# Nanobody variants against a Snodgrassella cytoplasmic protein

The target is a cytoplasmic protein from Snodgrassella, or possibly one domain of it: MIKDPKIAEEVKDLMFKITNELNESLFKVRDCCPQDEFNAYRRVVGHIMSEMFDFLAPLFHEHPELKPKEWD

The starting binder is a nanobody (VHH): EVQLVESGGGVVQPGGSLRLSCAASGFIFSGFSMYWYRQAAGIERELIAAISSRGRTKYVDSVKGRFTISRDNSENTMYLQMNSLRAEDTGLYYCARGVPFWDDIFDDDDVGSWGQGTLVTVSS

Predicted complex (target, then binder):
């Protein structure tokens, strides 16, 4: 696990930024593309975000101060 | 390690009620959509209810008005309240972890983690 709290914060910030951008991309594909294309893309994004969140769980265990209040 | 443990199944008469629980551990429960599936003998698992990370719910028509999905993020637990049970509700009930989506529930999600199931038998 990342021990340096400054680096851990940078990684957390990056992962949340990526999550937000992936969500925006999902909505655009949902609105603009056929259902089968959206379903295929959604499956890939879901796996990516699941891995990111499964990394963030132990990161927040090591660095509780970085955990967003809304995740309590 | 992601763990999902279902409980609350049992034998009940038609018209009866059961409350199922899904205890979750090993992940940020509040960030994920959660699902209930059921599997009758000889049939593929079917999605019956879903709840988003923000608490929005969705049900298949066969359970609407009879089943209620809910979650308690402080206890890392999802529930399924089943009322007015029918013989066709008999089966194994599984909880499943969905994906961490921001705004809504997607019915056709590829679930990566399953519990062991809890058996519900509706018989007179």
């Amino acid at each position: 696990m990342i021990k340096d709290p400054k680096i851990a914060e940078e990684v957390k910030d990056l992962m949340f930024k990526i999550t937000n951008e992936l969500n925006e991309s999902l909505f655009k594909v949902r609105d603009c593309c056929p259902q089968d294309e959206f379903n295929a893309y959604r499956r890939v994004v879901g796996h990516i975000m699941s891995e990111m969140f499964d990394f963030l769980a132990p990161l927040f265990h090591e660095h509780p101060e970085l955990k967003p209040k809304e995740w309590d | 390690e992601v763990q999902l443990v279902e409980s609350g199944g049992g034998v009940v008469q038609p018209g009866g009620s059961l409350r199922l629980s899904c205890a979750a551990s090993g992940f940020i429960f509040s960030g994920f959509s959660m699902y209930w599936y059921r599997q009758a003998a000889g049939i593929e698992r079917e999605l019956i209810a879903a709840i988003s990370s923000r608490g929005r719910t969705k049900y298949v028509d066969s359970v609407k008005g009879r089943f209620t999905i809910s979650r308690d993020n402080s206890e890392n637990t999802m529930y399924l309240q089943m009322n007015s049970l029918r013989a066709e509700d008999t089966g194994l009930y599984y909880c499943a972890r969905g994906v961490p989506f921001w705004d809504d529930i997607f019915d056709d999600d590829d679930v990566g983690s399953w519990g062991q199931g809890t058996l519900v038998t509706v018989s007179s």

The site is largely helical, with a basic patch (target R30, R42, R43), a hydrophobic stretch (M49, F53, A57, W71) and the acidic D54. The nanobody meets it through the loops CDR1 and CDR3. Every edit is to the binder, and numbering is sequential along each chain rather than by an antibody scheme. All structures and binding outcomes here are computed, and none has been tested by experiment. Each variant is made from and compared with the incumbent, the best design so far.

## The CDR1 rim and the CDR3 loop

Problem: What does G31S do in CDR1?

Solution: G31S leaves predicted stability about the same. Serine rests against target F53, which glycine only grazes, but the closer contact brings no clear benefit. The start remains the incumbent.

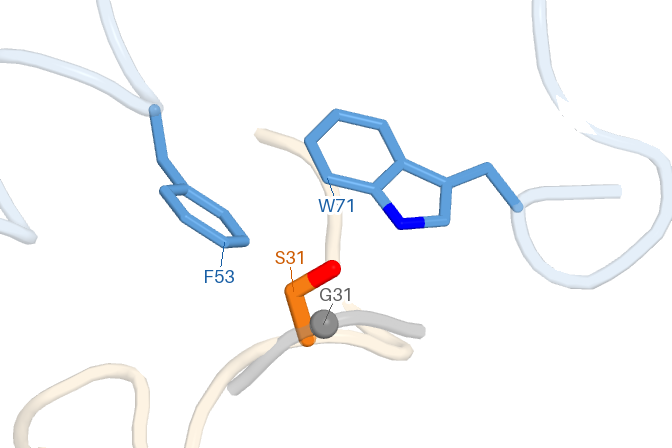
G31S beside target F53 and W71, with the old side chain in gray, the new one in orange and target residues in blue. Here and below, any dashes link polar atoms that lie close in one sampled model; a bond that most other predictions lack is treated as absent in the text.

Problem: What follows when D107N removes a charge from CDR3?

Solution: D107N is predicted to be neutral. Aspartate only brushes target R42, and asparagine brushes R42 and R43. Binder F101 gains contact with target G46, and the binder's F106 backbone hydrogen-bonds to R42, without net gain. The edit is dropped.

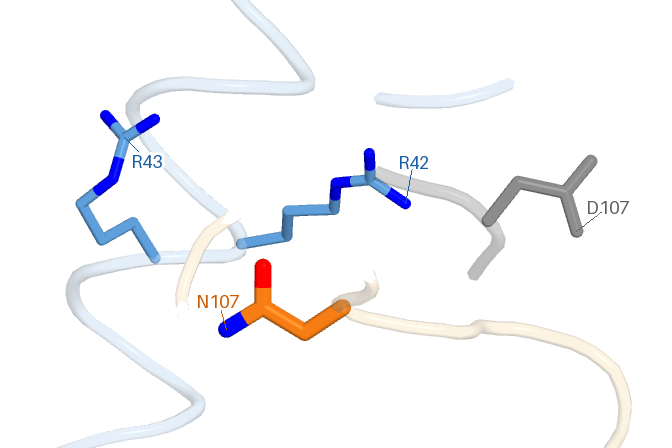
D107N near target R42 and R43, with the old binder laid onto the new pose.

Problem: How does the complex respond to P100K in CDR3?

Solution: P100K is predicted to destabilize it. Proline lies against target M49, S50 and F53, whereas the lysine variant cannot be placed reliably. A long, charged side chain probably suits this mostly nonpolar surface poorly, and proline stays.

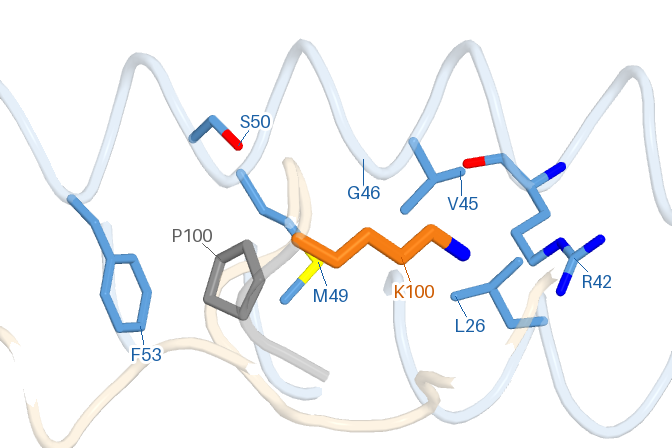
P100K laid onto the earlier design's pose, near target residues including M49, S50 and F53.

Problem: What about the much smaller side chain of P100S?

Solution: P100S is also predicted to destabilize the complex and is set aside. With no dependable pose, its contacts cannot be compared. Serine may be too polar to replace the ring against target M49 and F53.

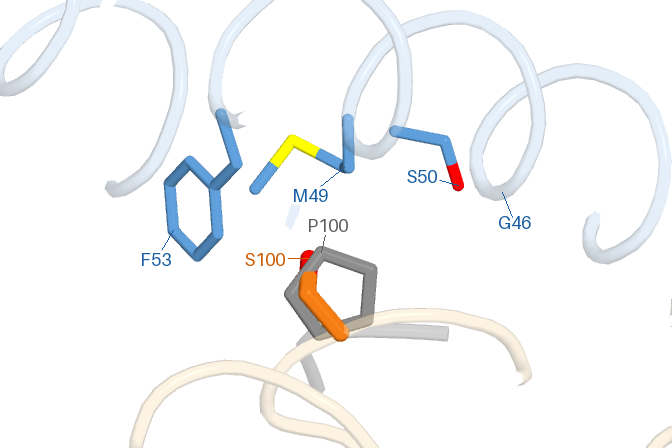
P100S with target G46, M49, S50 and F53.

Problem: What happens when V99L lengthens the neighboring side chain?

Solution: V99L is predicted to stabilize the complex, and the variant becomes the incumbent. Both residues cover target G46, while binder D104 loses its salt bridge to target R30. These contacts do not explain the gain, though leucine may better fill the space over a glycine.

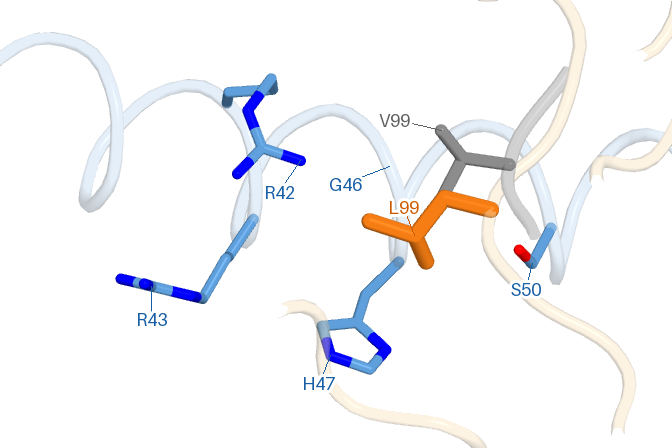
V99L among target R42, R43, G46, H47 and S50.

Problem: With binder L99 in place, how does P100A fare?

Solution: Predicted stability hardly moves with P100A, so proline is retained. Alanine gives up target G46 but keeps M49, S50 and F53, and its backbone hydrogen-bonds to S50. A small nonpolar residue seems able to do most of proline's job.

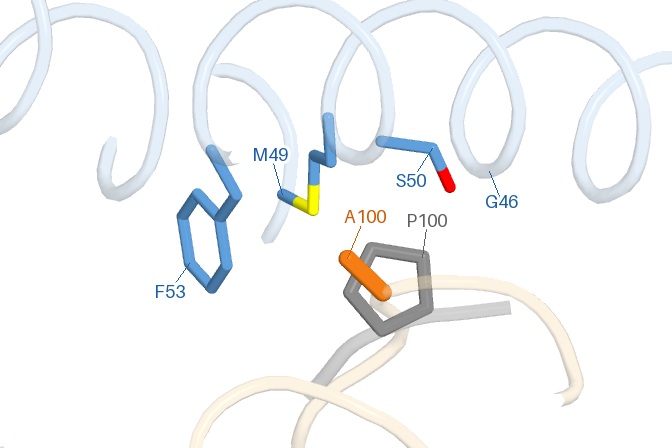
P100A against target G46, M49, S50 and F53.

Problem: What does G112L do near the end of CDR3?

Solution: G112L is predicted to stabilize the complex and is carried forward with V99L. Glycine has no lasting target contact, while leucine lightly touches target H47 and S50. Binder L99 now also leans on H47, so part of the benefit may be indirect, through the seating of the loop.

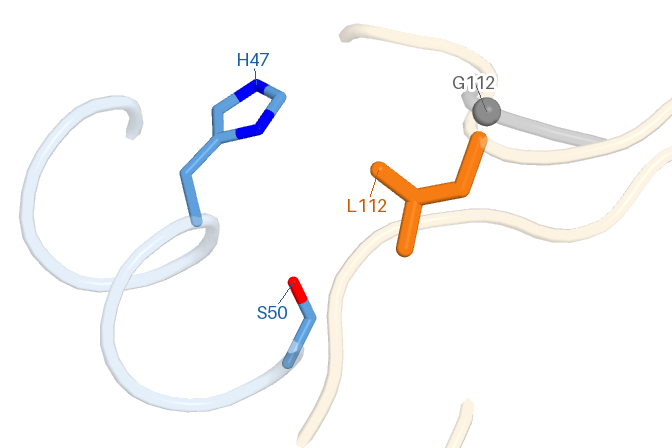
G112L near target H47 and S50.

## The surface around target F53

Problem: How does I28M affect CDR1's hydrophobic contact?

Solution: I28M makes no clear difference to predicted stability. Methionine keeps target W71 and trades A57 for F53, while binder S30 gains a hydrogen bond to the W71 backbone. The exchange appears even, and isoleucine stays.

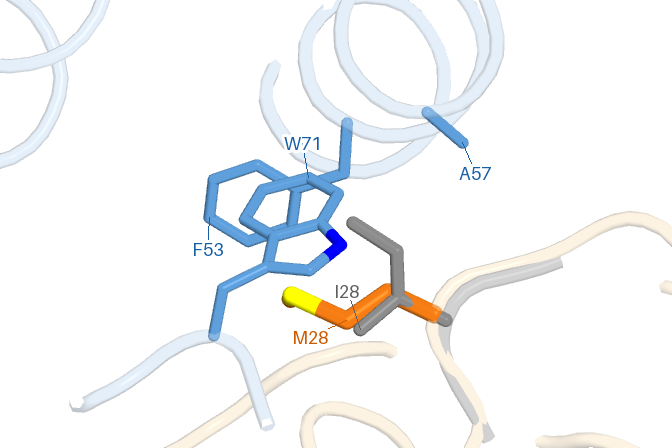
I28M with target F53, A57 and W71.

Problem: What comes of placing a positive charge in CDR1 with F32R?

Solution: F32R is predicted to destabilize the complex severely and is rejected. Phenylalanine sits on target S50 and F53; arginine leaves F53, hydrogen-bonds to S50 and pairs with D54. CDR3 also rearranges, gaining some contacts with target R42 and R43 while binder F106 leaves target F38 and R42. The new polar bonds apparently cannot repay the lost aromatic packing.

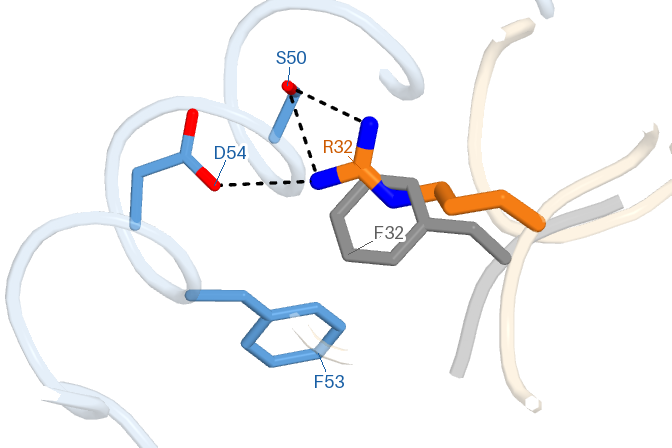
F32R beside target S50, F53 and D54.

Problem: What is the effect of the amide introduced by P100N?

Solution: A large destabilization is predicted for P100N, so the incumbent stands. Like alanine, asparagine loses target G46, keeps M49, S50 and F53, and adds a backbone hydrogen bond to S50. Binder W102 and I105 gain contacts, while F106 and D108 lose theirs. Burying a polar amide may be the main cost.

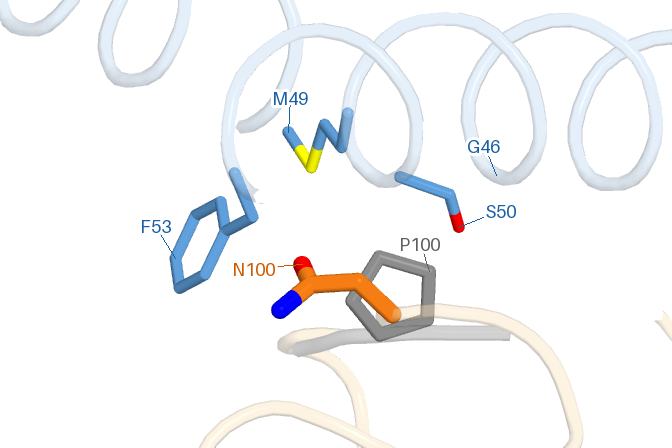
P100N among target G46, M49, S50 and F53.

Problem: How does CDR1 respond to I28P?

Solution: I28P is predicted to destabilize the complex and is not kept. Proline swaps target A57 for F53 and retains W71, just as methionine does, so these contacts do not explain the loss. Its rigid backbone may strain the loop.

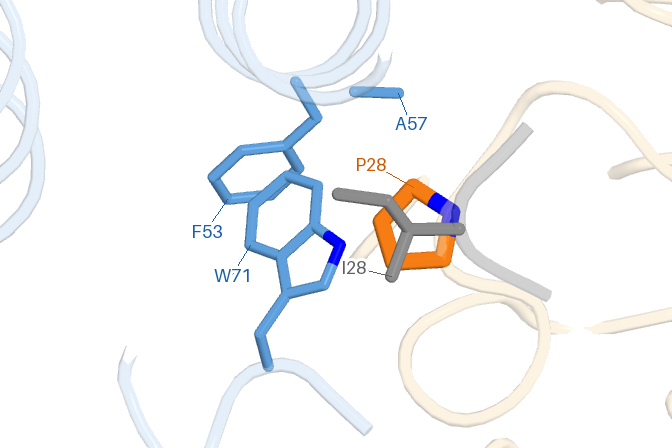
I28P near target F53, A57 and W71.

## The charged contacts and the packing between them

Problem: What happens when D109G removes an acidic side chain from CDR3?

Solution: The predicted effect of D109G is to destabilize the complex. The salt bridge to target R42 disappears, and glycine makes no lasting contact. Binder L99 also loses target H47, and binder F106 loses target F38 and R42. The aspartate, which stays, probably helps hold the surrounding loop down.

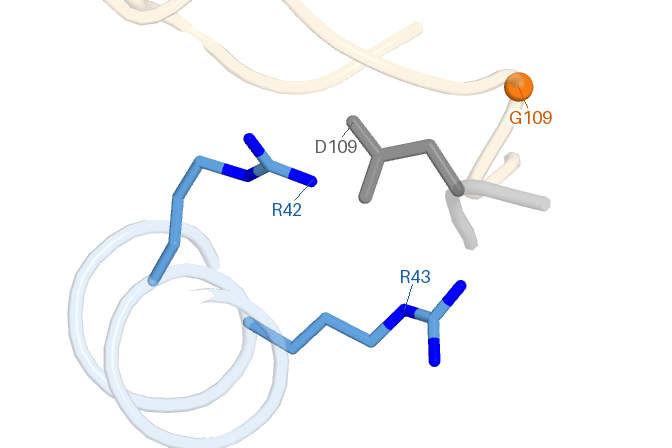
D109G with target R42 and R43.

Problem: How does a small, uncharged polar residue fare in F32N?

Solution: F32N is predicted to destabilize the complex greatly and is discarded. Asparagine replaces none of the ring's packing against target S50 and F53, and binder D110 loses its salt bridge to target R43. Together with F32R, this suggests that position 32 needs a broad nonpolar face.

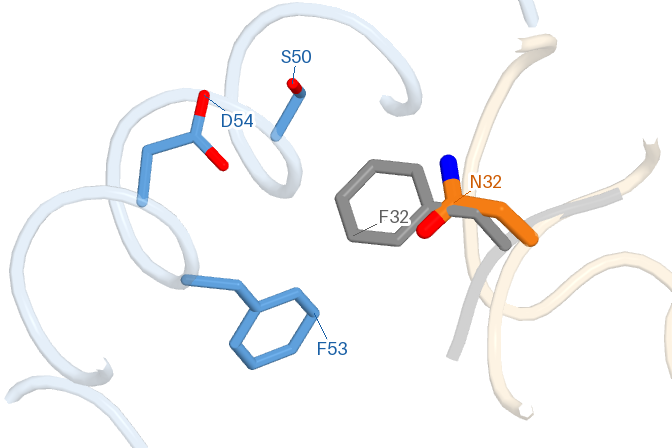
F32N near target S50, F53 and D54.

Problem: What does a larger hydrophobic residue do in P100L?

Solution: P100L is predicted to destabilize the complex, leaving the incumbent unchanged. Leucine loses target G46 but keeps M49, S50 and F53, with a backbone hydrogen bond to S50, and binder W102 reaches target N23. Alanine makes the same local contacts without penalty, so bulk is the likely cause.

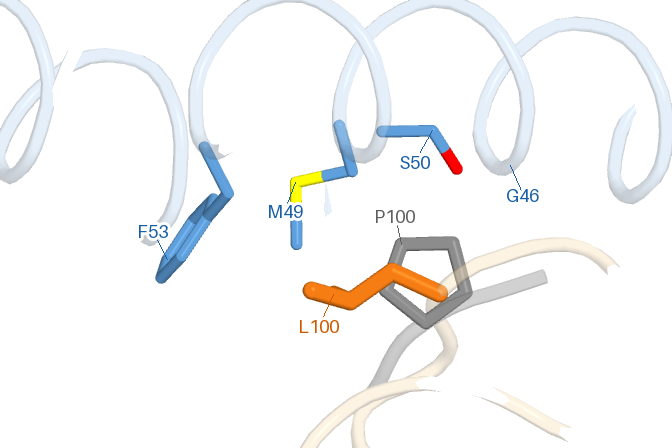
P100L against target G46, M49, S50 and F53.

Problem: What follows from exchanging acid for amide in D110N?

Solution: D110N is predicted to destabilize the complex sharply and is dropped. In the incumbent, this CDR3 aspartate forms a salt bridge with target R43, rests on H47 and hydrogen-bonds to it. The variant has no reliable pose. Since the side chains are similar in shape, the charge probably matters most.

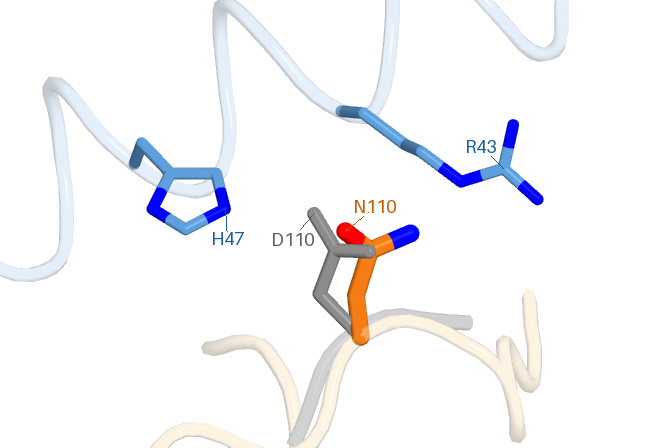
D110N laid onto the earlier design's pose, beside target R43 and H47.

Problem: What happens when F101G removes an aromatic ring from CDR3?

Solution: F101G is predicted to stabilize the complex and joins V99L and G112L in the incumbent. Just before the edit, phenylalanine lies on target M49 and F53; glycine merely skims M49. Binder W102, however, gains contact with target R30. Less bulk or a freer backbone may let this tryptophan settle better.

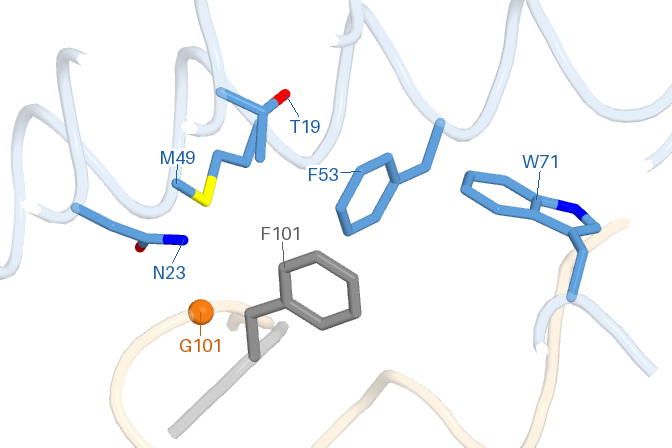
F101G with target T19, N23, M49, F53 and W71.

Problem: How does a short, polar side chain fare in L99S?

Solution: For L99S, the prediction is strong destabilization. Leucine spans target R43, G46 and H47, while serine scarcely reaches G46. Binder L112 moves onto H47, but binder W102 loses target R42 and binder D109 loses its salt bridge to R43. Leucine seems to support its neighbors, and it stays.

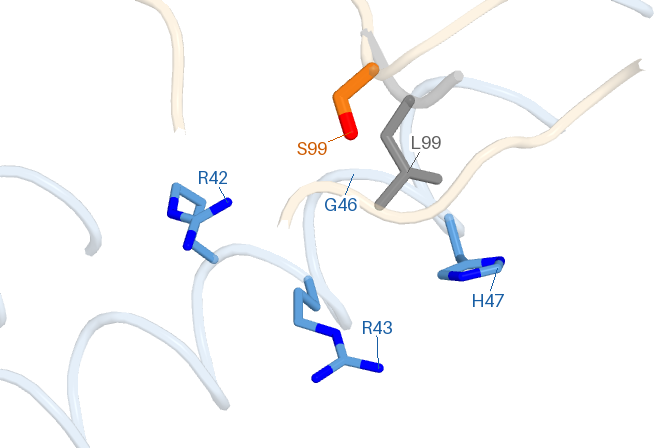
L99S among target R42, R43, G46 and H47.

Problem: What happens when R97G removes a positive charge from the start of CDR3?

Solution: R97G is predicted to destabilize the complex severely, so arginine is kept. In the incumbent it forms a salt bridge with target D54, whereas the glycine variant cannot be placed with any certainty. The ion pair probably anchors this end of the loop, and glycine may also loosen the backbone.

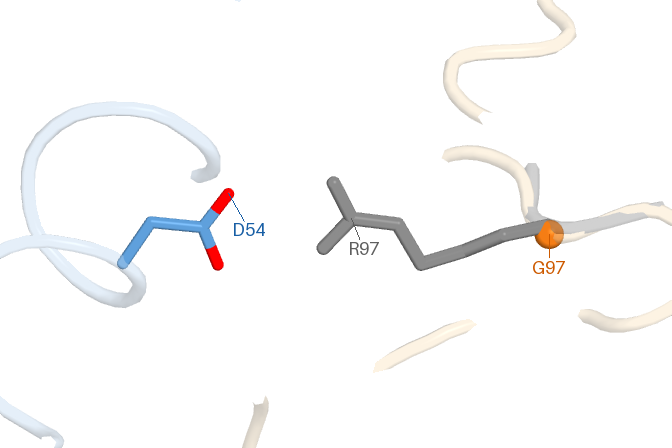
R97G laid onto the earlier design's pose, beside target D54.

Problem: What does moving the side chain's branch point do in L99I?

Solution: L99I is predicted to destabilize the complex and is not adopted. Isoleucine also touches target R43, G46 and H47, and binder I28 gains target L56, so the contacts offer no explanation. Branching next to the backbone, shared with valine, may fit less well here.

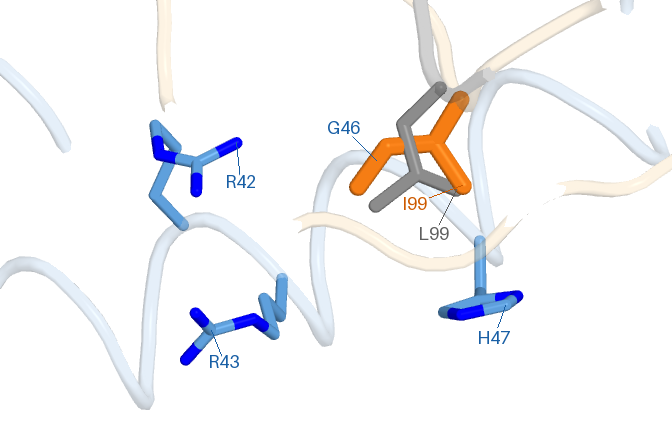
L99I among target R42, R43, G46 and H47.

## The whole interface

The best design overall carries V99L, F101G and G112L. Together these edits are predicted to stabilize the complex greatly relative to the start, and the interface is modelled with confidence.

Its sequence is: EVQLVESGGGVVQPGGSLRLSCAASGFIFSGFSMYWYRQAAGIERELIAAISSRGRTKYVDSVKGRFTISRDNSENTMYLQMNSLRAEDTGLYYCARGLPGWDDIFDDDDVLSWGQGTLVTVSS

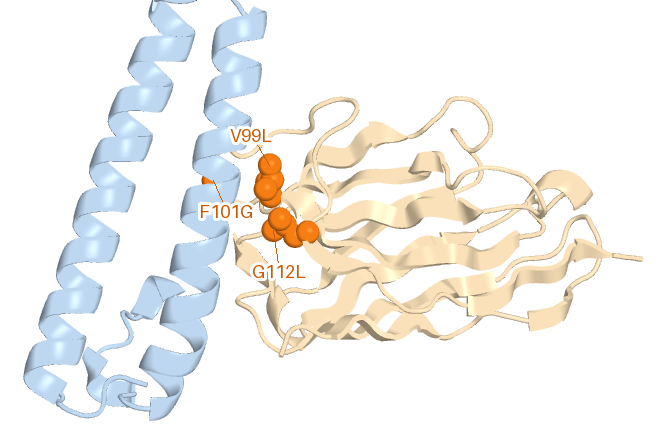
The whole final complex, with the target in pale blue, the binder in pale orange and the edits V99L, F101G and G112L as orange spheres.

Around target F53, the predictions favor nonpolar binder residues of the right size: an aromatic ring at 32, a compact proline or alanine at 100, and isoleucine or methionine at 28, beside target W71. Over target G46 and H47 they prefer leucine at 99 to valine, isoleucine or serine, with another leucine nearby at 112. They also favor glycine over phenylalanine at 101, next to binder W102, which in the final model lies across target L26, F27, R30, F38 and R42. Neither that tryptophan nor binder F106, on target F38 and R42, is varied, so their value is inferred from contacts alone.

The predictions also favor matched charges: binder R97 opposite target D54, and binder D109 and D110 opposite target R42 and R43. They disfavor removing any of these three charges, polar or charged residues at 32 and 100, a small polar residue at 99, extra bulk at 100, and proline at 28.